This site on a bacterial DUF433 domain-containing protein poses a mixed chemical problem: nonpolar helix side chains lie among acidic residues, beside loops that present an arginine and exposed backbone. An antibody Fv has to cover the greasy parts while satisfying the polar groups around them.

Target: MELSHIPHEQSIIHKTPGICGGYACIRNTRIPVWTLVALRKQGATEQELLKNYPDLSLDDLTTVWGYYYNNKSEIDRAITEMDN

Starting Fv: VH: QVQLQQSGPRLVRPSQTLSLTCAISGDSISSSFVIWSWIRQSPSRGLEWLGRTYKINTWTNKYAVSVESRITVNPDTSRNQFTLQLNSVTPEDTALYYCARSMPRSGSGTALEYWGQGTLVTVSS VL: QSALTQPASVSGSPGQSITISCTGTSSDIGRGRYVHWYQQHPDKAPKVLLYEDDERPSGVSSRFSGSKSGNTASLTISGLQAEDQADYHCQSGGIFSRWVFGGGTKLTVL

Predicted starting complex, target first:
């Protein structure tokens, strides 16, 4: 049985009830997709993100951006709810 | 080791501007994702967050609603420090003032890990 | 703007467990915003005790634990010791939002 048939983004982005309000997080971290997207929108470079989140890889960020582009309304709503 | 050293006057007259300085050692004011804040504490109000500044690409500020018309927080990169200016003070602004630095490596990064020693400021005639 | 609500005081005996609540609204804690906890001894600056609801910094005893449900975060201190007598403050807010502290709780160890 090959685990390679699991969609990459779905196997990496997790929503866990009771953790971070249930918002999408990268892997088993407590780092929400909405946080990374919000920082990127404020002008953070990928190098700055990786420096400040050493548990993340560039592949993780690529996955986060892909998730955002496919789930834009979800993440934009999360930013609005958590930033206010 | 990060240390925050506060300086500034202990007595300010009503209607004047309260100015405090927080000098940073063991870190740079320009560190990305690090949040530099001012907090005050009084018996009647407890801890009260006043405002913060941080740099990602540019410097960005956010202030508490209660003081936003009177407050300015300024980074000073050449001296590795940041300042608080609070205009038009009244006796209600009498408090113990702290500067603080966030924890940069976790989640949202909004917990305040390093605190200055505190400066008791009295506003009276 | 809106303060988080904490009990003004809590007391317990050595060896007991106590819980300090921190209640906000659906606009802050109820949205899943992180809560941080600070311990403050007399004449000292606050020290971070827990961050991100339940994470302990290095050097903080496992007797301190946190939880969050609905609009309320809780700090639990087990096996109370005399040195735990202090003020405890909760804080909430996002990286881009305004922040707010609770009113503080004085813990007395009898």
């Amino acid at each position: 049985m090959e685990l390679s048939h699991i969609p990459h983004e779905q196997s990496i982005i997790h929503k866990t009830p009771g953790i971070c309000g249930g918002y999408a997080c990268i892997r088993n971290t407590r780092i929400p997709v909405w946080t990374l997207v919000a920082l990127r929108k404020q002008g953070a470079t990928e190098q700055e993100l990786l420096k400040n989140y050493p548990d993340l890889s560039l592949d993780d960020l690529t996955t986060v951006w892909g998730y955002y582009y496919n789930n834009k309304s979800e993440i934009d709503r999360a930013i609005t709810e958590m930033d206010n | 080791q990060v240390q925050l050293q506060q300086s500034g006057p202990r007595l300010v007259r009503p209607s004047q501007t309260l100015s405090l300085t927080c000098a940073i050692s063991g870190d740079s004011i320009s560190s990305s994702f690090v949040i530099w804040s001012w907090i005050r504490q009084s018996p009647s109000r407890g801890l009260e967050w006043l405002g913060r500044t941080y740099k990602i690409n540019t410097w960005t500020n956010k202030y508490a609603v209660s003081v936003e018309s009177r407050i300015t927080v300024n980074p000073d990169t050449s001296r590795n420090q940041f300042t608080l200016q609070l205009n038009s003070v009244t006796p209600e602004d009498t408090a113990l003032y702290y500067c603080a630095r966030s924890m940069p490596r976790s989640g949202s990064g909004t917990a305040l890990e390093y605190w200055g020693q505190g400066t008791l400021v009295t506003v009276s005639s | 703007q809106s303060a988080l609500t904490q009990p003004a005081s809590v007391s317990g005996s050595p060896g007991q467990s106590i819980t300090i609540s921190c209640t906000g609204t659906s606009s802050d804690i109820g949205r899943g915003r992180y809560v941080h906890w600070y311990q403050q001894h007399p004449d000292k600056a606050p020290k971070v005790l827990l961050y991100e609801d339940d994470e302990r910094p290095s050097g903080v005893s496992s007797r301190f634990s946190g939880s969050k449900s609905g609009n309320t975060a809780s700090l639990t201190i087990s096996g109370l010791q005399a040195e735990d007598q202090a003020d405890y403050h909760c804080q909430s807010g996002g990286i881009f939002s305004r922040w707010v502290f609770g009113g503080g709780t004085k813990l007395t160890v009898l």

Every structure and outcome here comes from a predictive model, and no binding was measured. Binder residues are tagged HC (heavy chain) or LC (light chain), and untagged residues belong to the target. Numbering is sequential along each chain. Each design builds on the current lead, initially the starting Fv, and substitutions carry forward only where stated.

### Design 1

Arginine goes in place of HC Ser32, serine in place of HC Gly107 and lysine in place of LC Glu55. The originals make polar contacts with Glu48, Tyr53 and Arg30, respectively. Predicted binding is about the same. The arginine forms a salt bridge with Glu48, possibly offsetting the lost Tyr53 bond and the lysine's positive charge near Arg30.

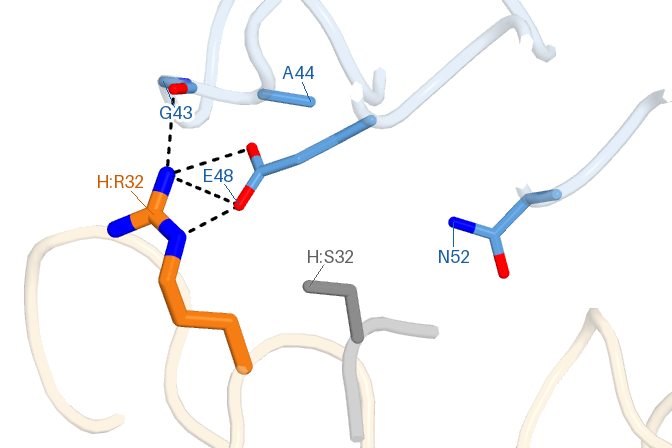
Arginine (orange) in place of HC Ser32 (gray), with target Gly43, Glu48 and Asn52 (blue). Throughout, dashed lines are the polar contacts of just the one model drawn; only those that persist from model to model count as bonds in the text.

### Design 2

Histidine goes in place of LC Arg31, which rests against Glu81. Predicted affinity holds steady. Histidine keeps that contact, so arginine's charge seems dispensable.

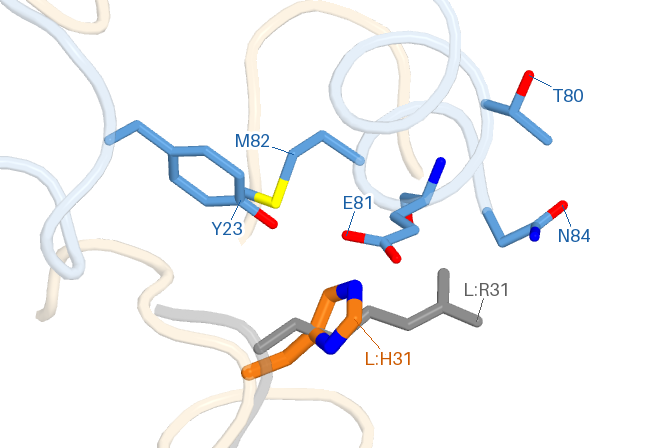
Histidine in place of LC Arg31, with Tyr23 and Glu81.

### Design 3

This design has tyrosine in place of HC Ile56, which lies against Gln42 and Ala44. Predicted binding is much weaker. No reliable pose emerges, so a poor fit for the larger ring is only a guess.

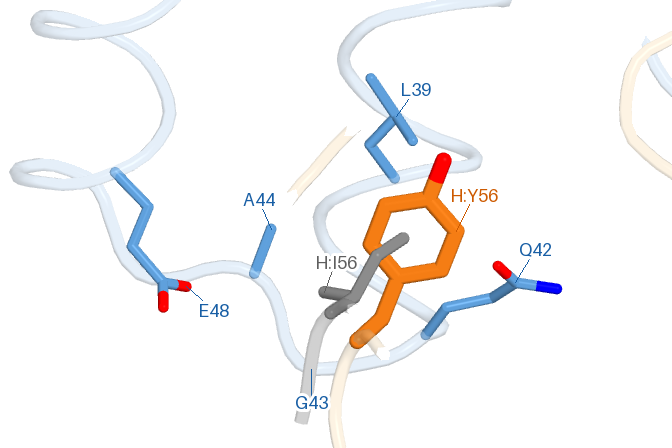
Tyrosine in place of HC Ile56, with Gln42 and Ala44.

### Design 4

Aspartate goes in place of HC Pro104 and alanine in place of HC Arg105, both grazing Asn52, with methionine in place of noncontacting LC Trp99. Predicted affinity hardly moves. None of the replacements engages the target firmly, although HC Lys62 gains a salt bridge to Asp83.

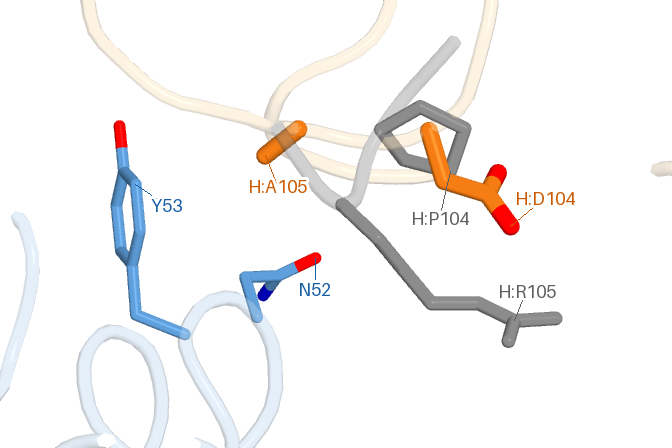
Aspartate and alanine in place of HC Pro104 and HC Arg105, with Asn52 and Tyr53.

### Design 5

Isoleucine goes in place of HC Pro104, which brushes Asn52 from CDR-H3. Predicted binding is stronger, making this the current lead. Isoleucine reaches Leu39, and its backbone hydrogen-bonds to Asn52. The HC Lys62 bridge appears again, but it brought no net gain in design 4, so the local contacts are the likelier cause.

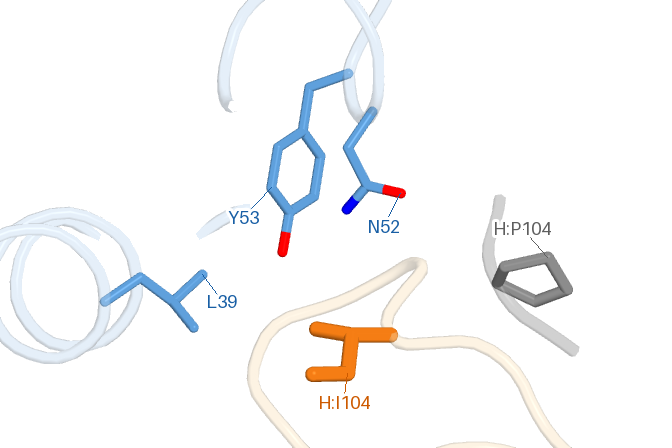
Isoleucine in place of HC Pro104 (old binder overlaid on the new pose), with Leu39 and Asn52.

### Design 6

Glutamate goes in place of HC Ile56 (against Gln42 and Ala44), phenylalanine in place of HC Gly107 (backbone-bonded to Thr35) and asparagine in place of LC Arg98 (grazing Asn84). Predicted affinity decreases sharply. There is no dependable pose to interpret, though buried charge or a crowded loop could be responsible.

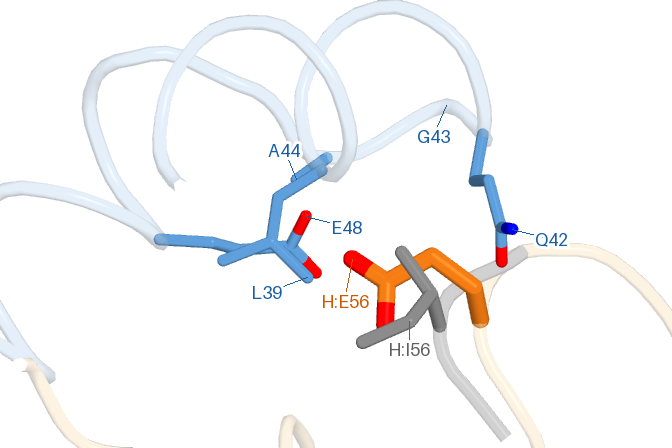
Glutamate in place of HC Ile56, with Gln42, Ala44 and Glu48.

### Design 7

Serine goes in place of HC Asn57 (against Gly43), threonine in place of noncontacting LC Gly94 and methionine in place of LC Ile95 (brushing Thr35 and Tyr53). Predicted affinity increases, and all three join the current lead. Serine makes only light contact, but threonine packs against Met82 and bonds to its backbone. Methionine and HC Ile56 both reach Leu39. Better burial of these nonpolar side chains probably helps, though no substitution is isolated.

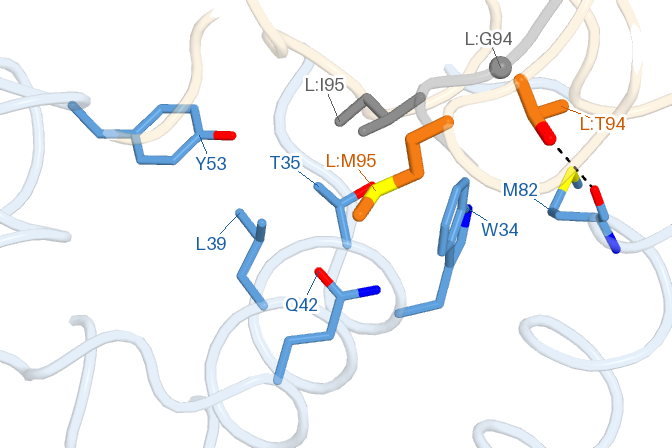
Threonine and methionine in place of LC Gly94 and LC Ile95, with Leu39 and Met82.

### Design 8

Threonine goes in place of HC Ile56 (against Leu39, Gln42 and Ala44), tyrosine in place of LC Arg31 (grazing Tyr23 and Met82) and tryptophan in place of LC Tyr34 (hydrogen-bonded to Cys20). Predicted binding is far weaker. Threonine trades its packing for a bond to the Gln42 backbone, and tryptophan scarcely reaches Cys20. Either loss could matter.

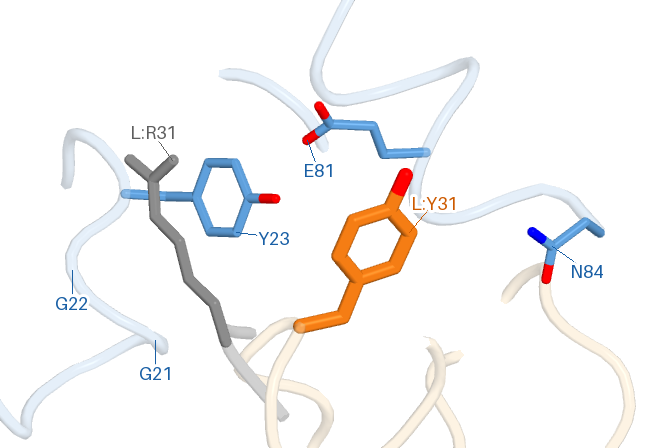
Tyrosine in place of LC Arg31, with Tyr23 and Glu81.

### Design 9

Phenylalanine goes in place of HC Tyr54 (hydrogen-bonded to Gln42), serine in place of HC Gly107 (grazing Trp34 and Thr35) and glycine in place of LC Thr94 (holding Met82). Predicted affinity decreases. The Gln42 bond disappears, and glycine only skims Met82, probably because it has no side chain to bond or pack with.

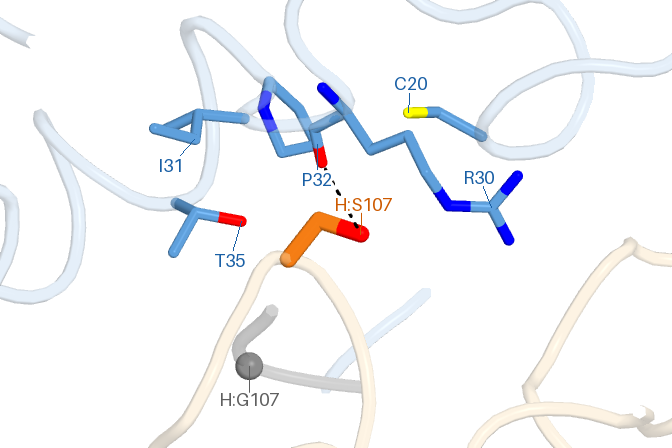
Serine in place of HC Gly107 (old binder overlaid on the new pose), with Arg30 and Pro32.

### Design 10

Proline goes in place of HC Phe33, leucine in place of HC Ile104 (against Leu39) and threonine in place of noncontacting LC Ser27. The phenylalanine spans Leu39, Ala44, Glu48, Leu49 and Asn52. The result is much weaker predicted binding. Proline retains only Asn52 and leucine loses Leu39, likely leaving the nonpolar patch poorly covered.

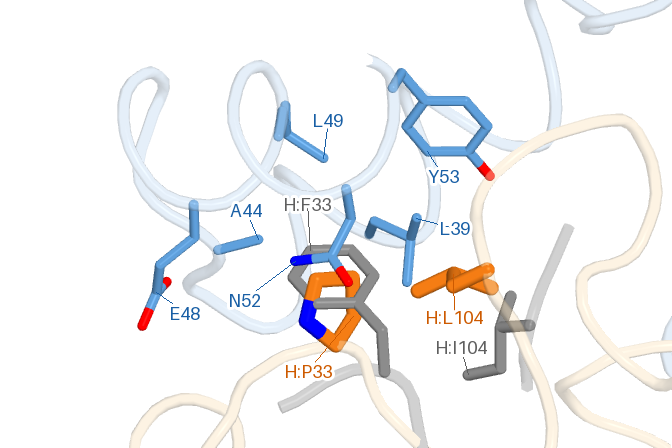
Proline and leucine in place of HC Phe33 and HC Ile104, with Leu39 and Asn52.

### Design 11

Tyrosine goes in place of HC Ile56 (against Leu39, Gln42 and Ala44), threonine in place of HC Ser106 (contacting Pro32 and Thr35) and glutamine in place of noncontacting LC Ser27. Predicted binding is weaker. Tyrosine misses Ala44, and threonine misses Pro32. Together with design 3, this suggests isoleucine's compact shape fits better.

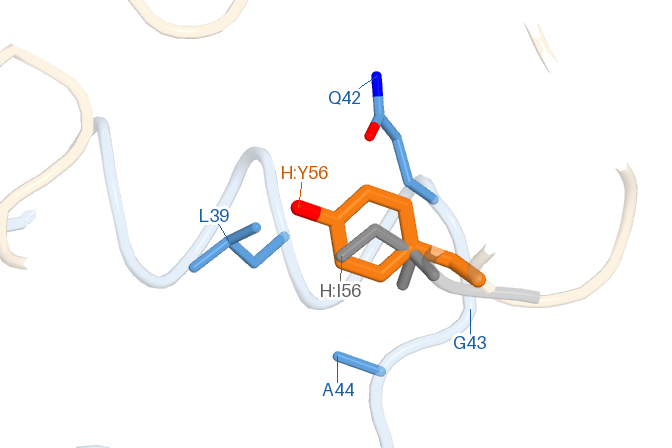
Tyrosine in place of HC Ile56, with Leu39, Gln42 and Ala44.

### Design 12

Leucine goes in place of HC Tyr54 (bonded to Gln42), serine in place of HC Gly107 (grazing Trp34 and Thr35) and tyrosine in place of LC Arg33 (bonded to the Glu81 backbone). Predicted affinity is essentially unchanged. The new tyrosine keeps the Glu81 bond and adds packing against Met82 and Asn84, perhaps compensating for the lost Gln42 bond and several CDR-H3 contacts.

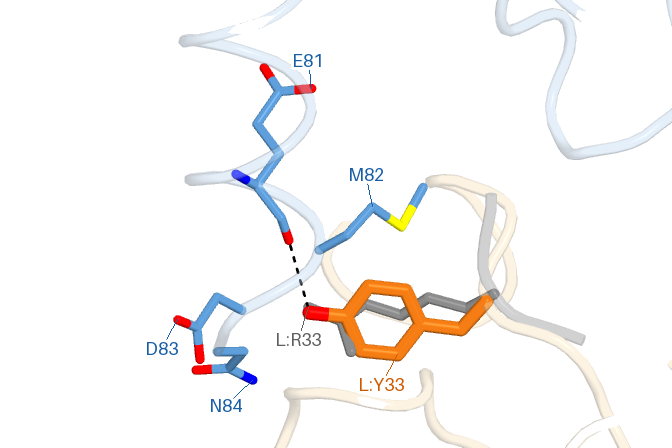
Tyrosine in place of LC Arg33, with Glu81, Met82 and Asn84.

### Design 13

The only substitution is alanine in place of HC Gly107, which skims Trp34 and Thr35. Predicted affinity decreases. Alanine meets Pro32, but HC Ser106 loses Pro32 and Thr35, and HC Ile56 loses Leu39. The loop may shift, although size alone cannot explain it, since serine appears here without net cost in designs 1 and 12.

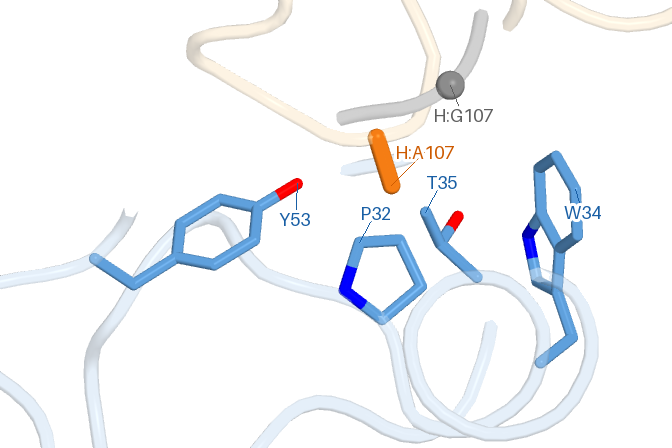
Alanine in place of HC Gly107, with Pro32 and Thr35.

### Design 14

Glycine goes in place of HC Met103 (brushing Asn52), glutamine in place of LC Thr94 (holding Met82) and arginine in place of LC Ser97 (grazing Met82 and Asn84). Predicted binding is weaker. Arginine adds contacts at the target's C-terminus, but glutamine lacks the Met82 backbone bond. CDR-H3 also loses contacts, perhaps loosened by glycine.

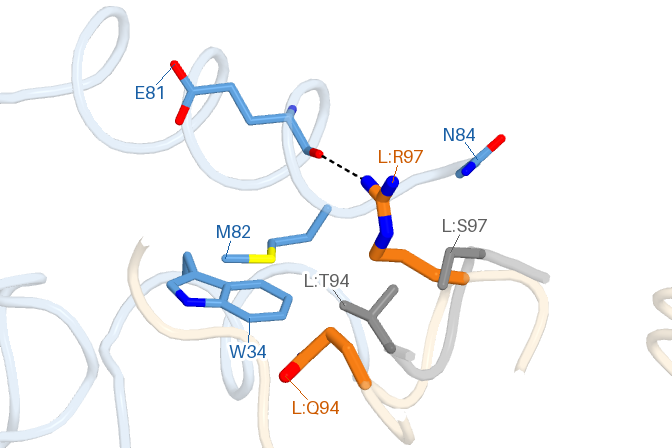
Glutamine and arginine in place of LC Thr94 and LC Ser97, with Glu81 and Met82.

### Design 15

Serine goes in place of both HC Phe33 (covering the Leu39 patch) and HC Gly107 (grazing Trp34 and Thr35), with glycine in place of noncontacting LC Ser27. Predicted affinity decreases. HC Ser33 merely brushes Asn52, making the missing ring the likeliest cause.

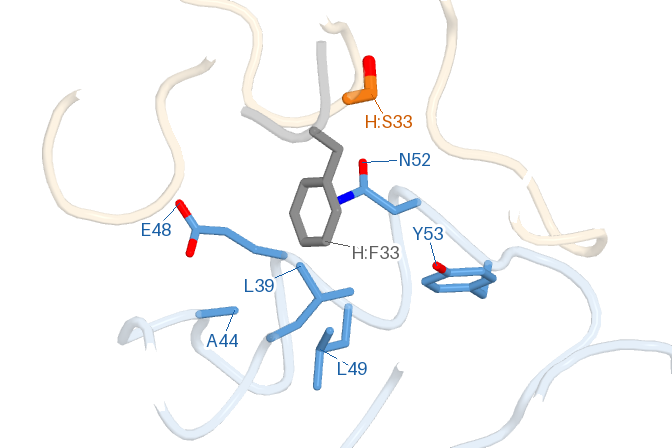
Serine in place of HC Phe33, with Leu39, Leu49 and Asn52.

### Design 16

Alanine goes in place of HC Gly107 (skimming Trp34 and Thr35), threonine in place of LC Glu52 (salt-bridged to Arg30) and valine in place of LC Ser97 (grazing Met82 and Asn84). A large decrease in predicted affinity follows. Valine meets Asp83 and Asn84, while threonine keeps only a backbone bond to Arg30. Losing the charge pair plausibly compounds alanine's cost.

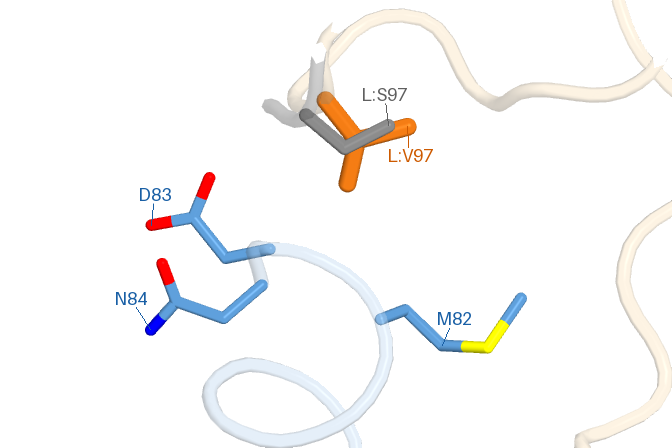
Valine in place of LC Ser97, with Asp83 and Asn84.

### Design 17

Glutamate goes in place of HC Ser106 (contacting Pro32 and Thr35), with glycine in place of both noncontacting LC Ser27 and LC Arg33 (bonded to Glu81). Predicted binding is weaker. Glutamate contacts Arg30 and Ile31 but lies near the target's Asp55. That repulsion and the lost Glu81 bond may both contribute.

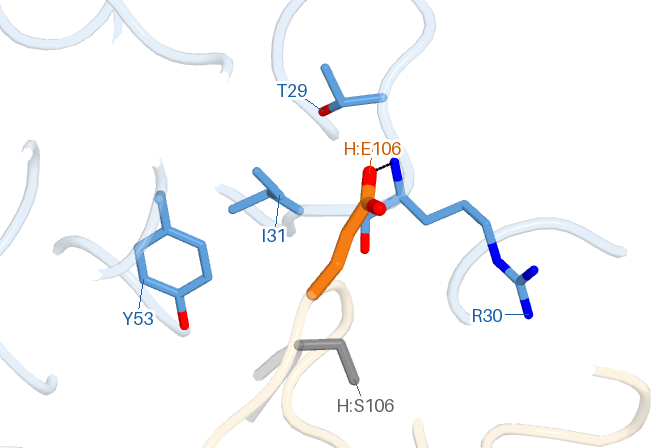
Glutamate in place of HC Ser106 (old binder overlaid on the new pose), with Arg30 and Ile31.

### Design 18

Glutamine goes in place of both HC Phe33 (covering the Leu39 patch) and HC Tyr54 (bonded to Gln42), with tryptophan in place of LC Tyr34 (bonded to Cys20). Predicted affinity decreases. HC Gln33 retains only Leu39 and both tyrosine hydrogen bonds vanish, which tryptophan's packing against Cys20 and Arg30 apparently cannot repay.

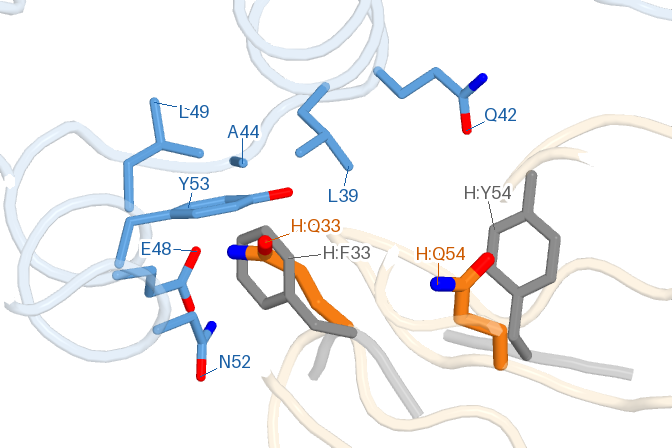
Glutamine in place of HC Phe33 and HC Tyr54, with Leu39 and Gln42.

### What the target wants

The best is design 7, with far stronger predicted binding than the start and a moderately confident modelled interface. It carries HC Ser57, HC Ile104, LC Thr94 and LC Met95.

Final Fv: VH: QVQLQQSGPRLVRPSQTLSLTCAISGDSISSSFVIWSWIRQSPSRGLEWLGRTYKISTWTNKYAVSVESRITVNPDTSRNQFTLQLNSVTPEDTALYYCARSMIRSGSGTALEYWGQGTLVTVSS VL: QSALTQPASVSGSPGQSITISCTGTSSDIGRGRYVHWYQQHPDKAPKVLLYEDDERPSGVSSRFSGSKSGNTASLTISGLQAEDQADYHCQSGTMFSRWVFGGGTKLTVL

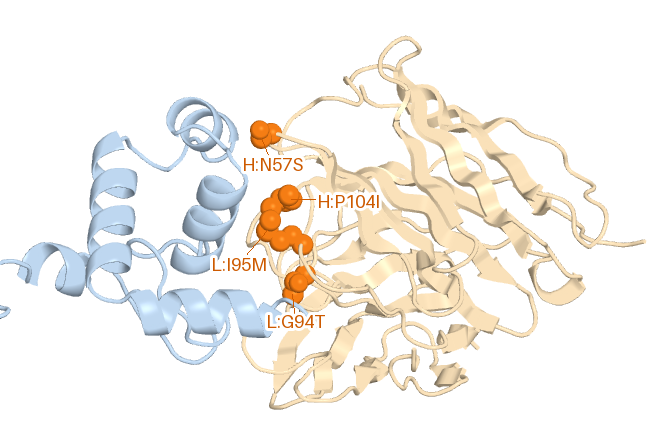
The final complex, with the target pale blue, the binder pale orange and substituted side chains as orange spheres.

The predictions favor a nonpolar cluster around Leu39: the ring of HC Phe33, branched HC Ile56 and HC Ile104, and flexible LC Met95. Only the two isoleucines are supported by single substitutions. Nearby, LC Phe96 covers Trp34, Ala38, Ile79 and Met82, though no design varies it.

Around that core, the predictions favor hydroxyl side chains that bond to target backbone, as LC Thr94 does at Met82 and LC Tyr34 at Cys20. They also favor keeping acidic LC Glu52, LC Asp54 and LC Glu55 around Arg30, and small HC Ser106 and HC Gly107 near Thr35.

They argue against aromatic or polar replacements for HC Ile56, removing the HC Phe33 ring, and alanine in place of HC Gly107. Extra contacts at the rim seldom make up for such losses.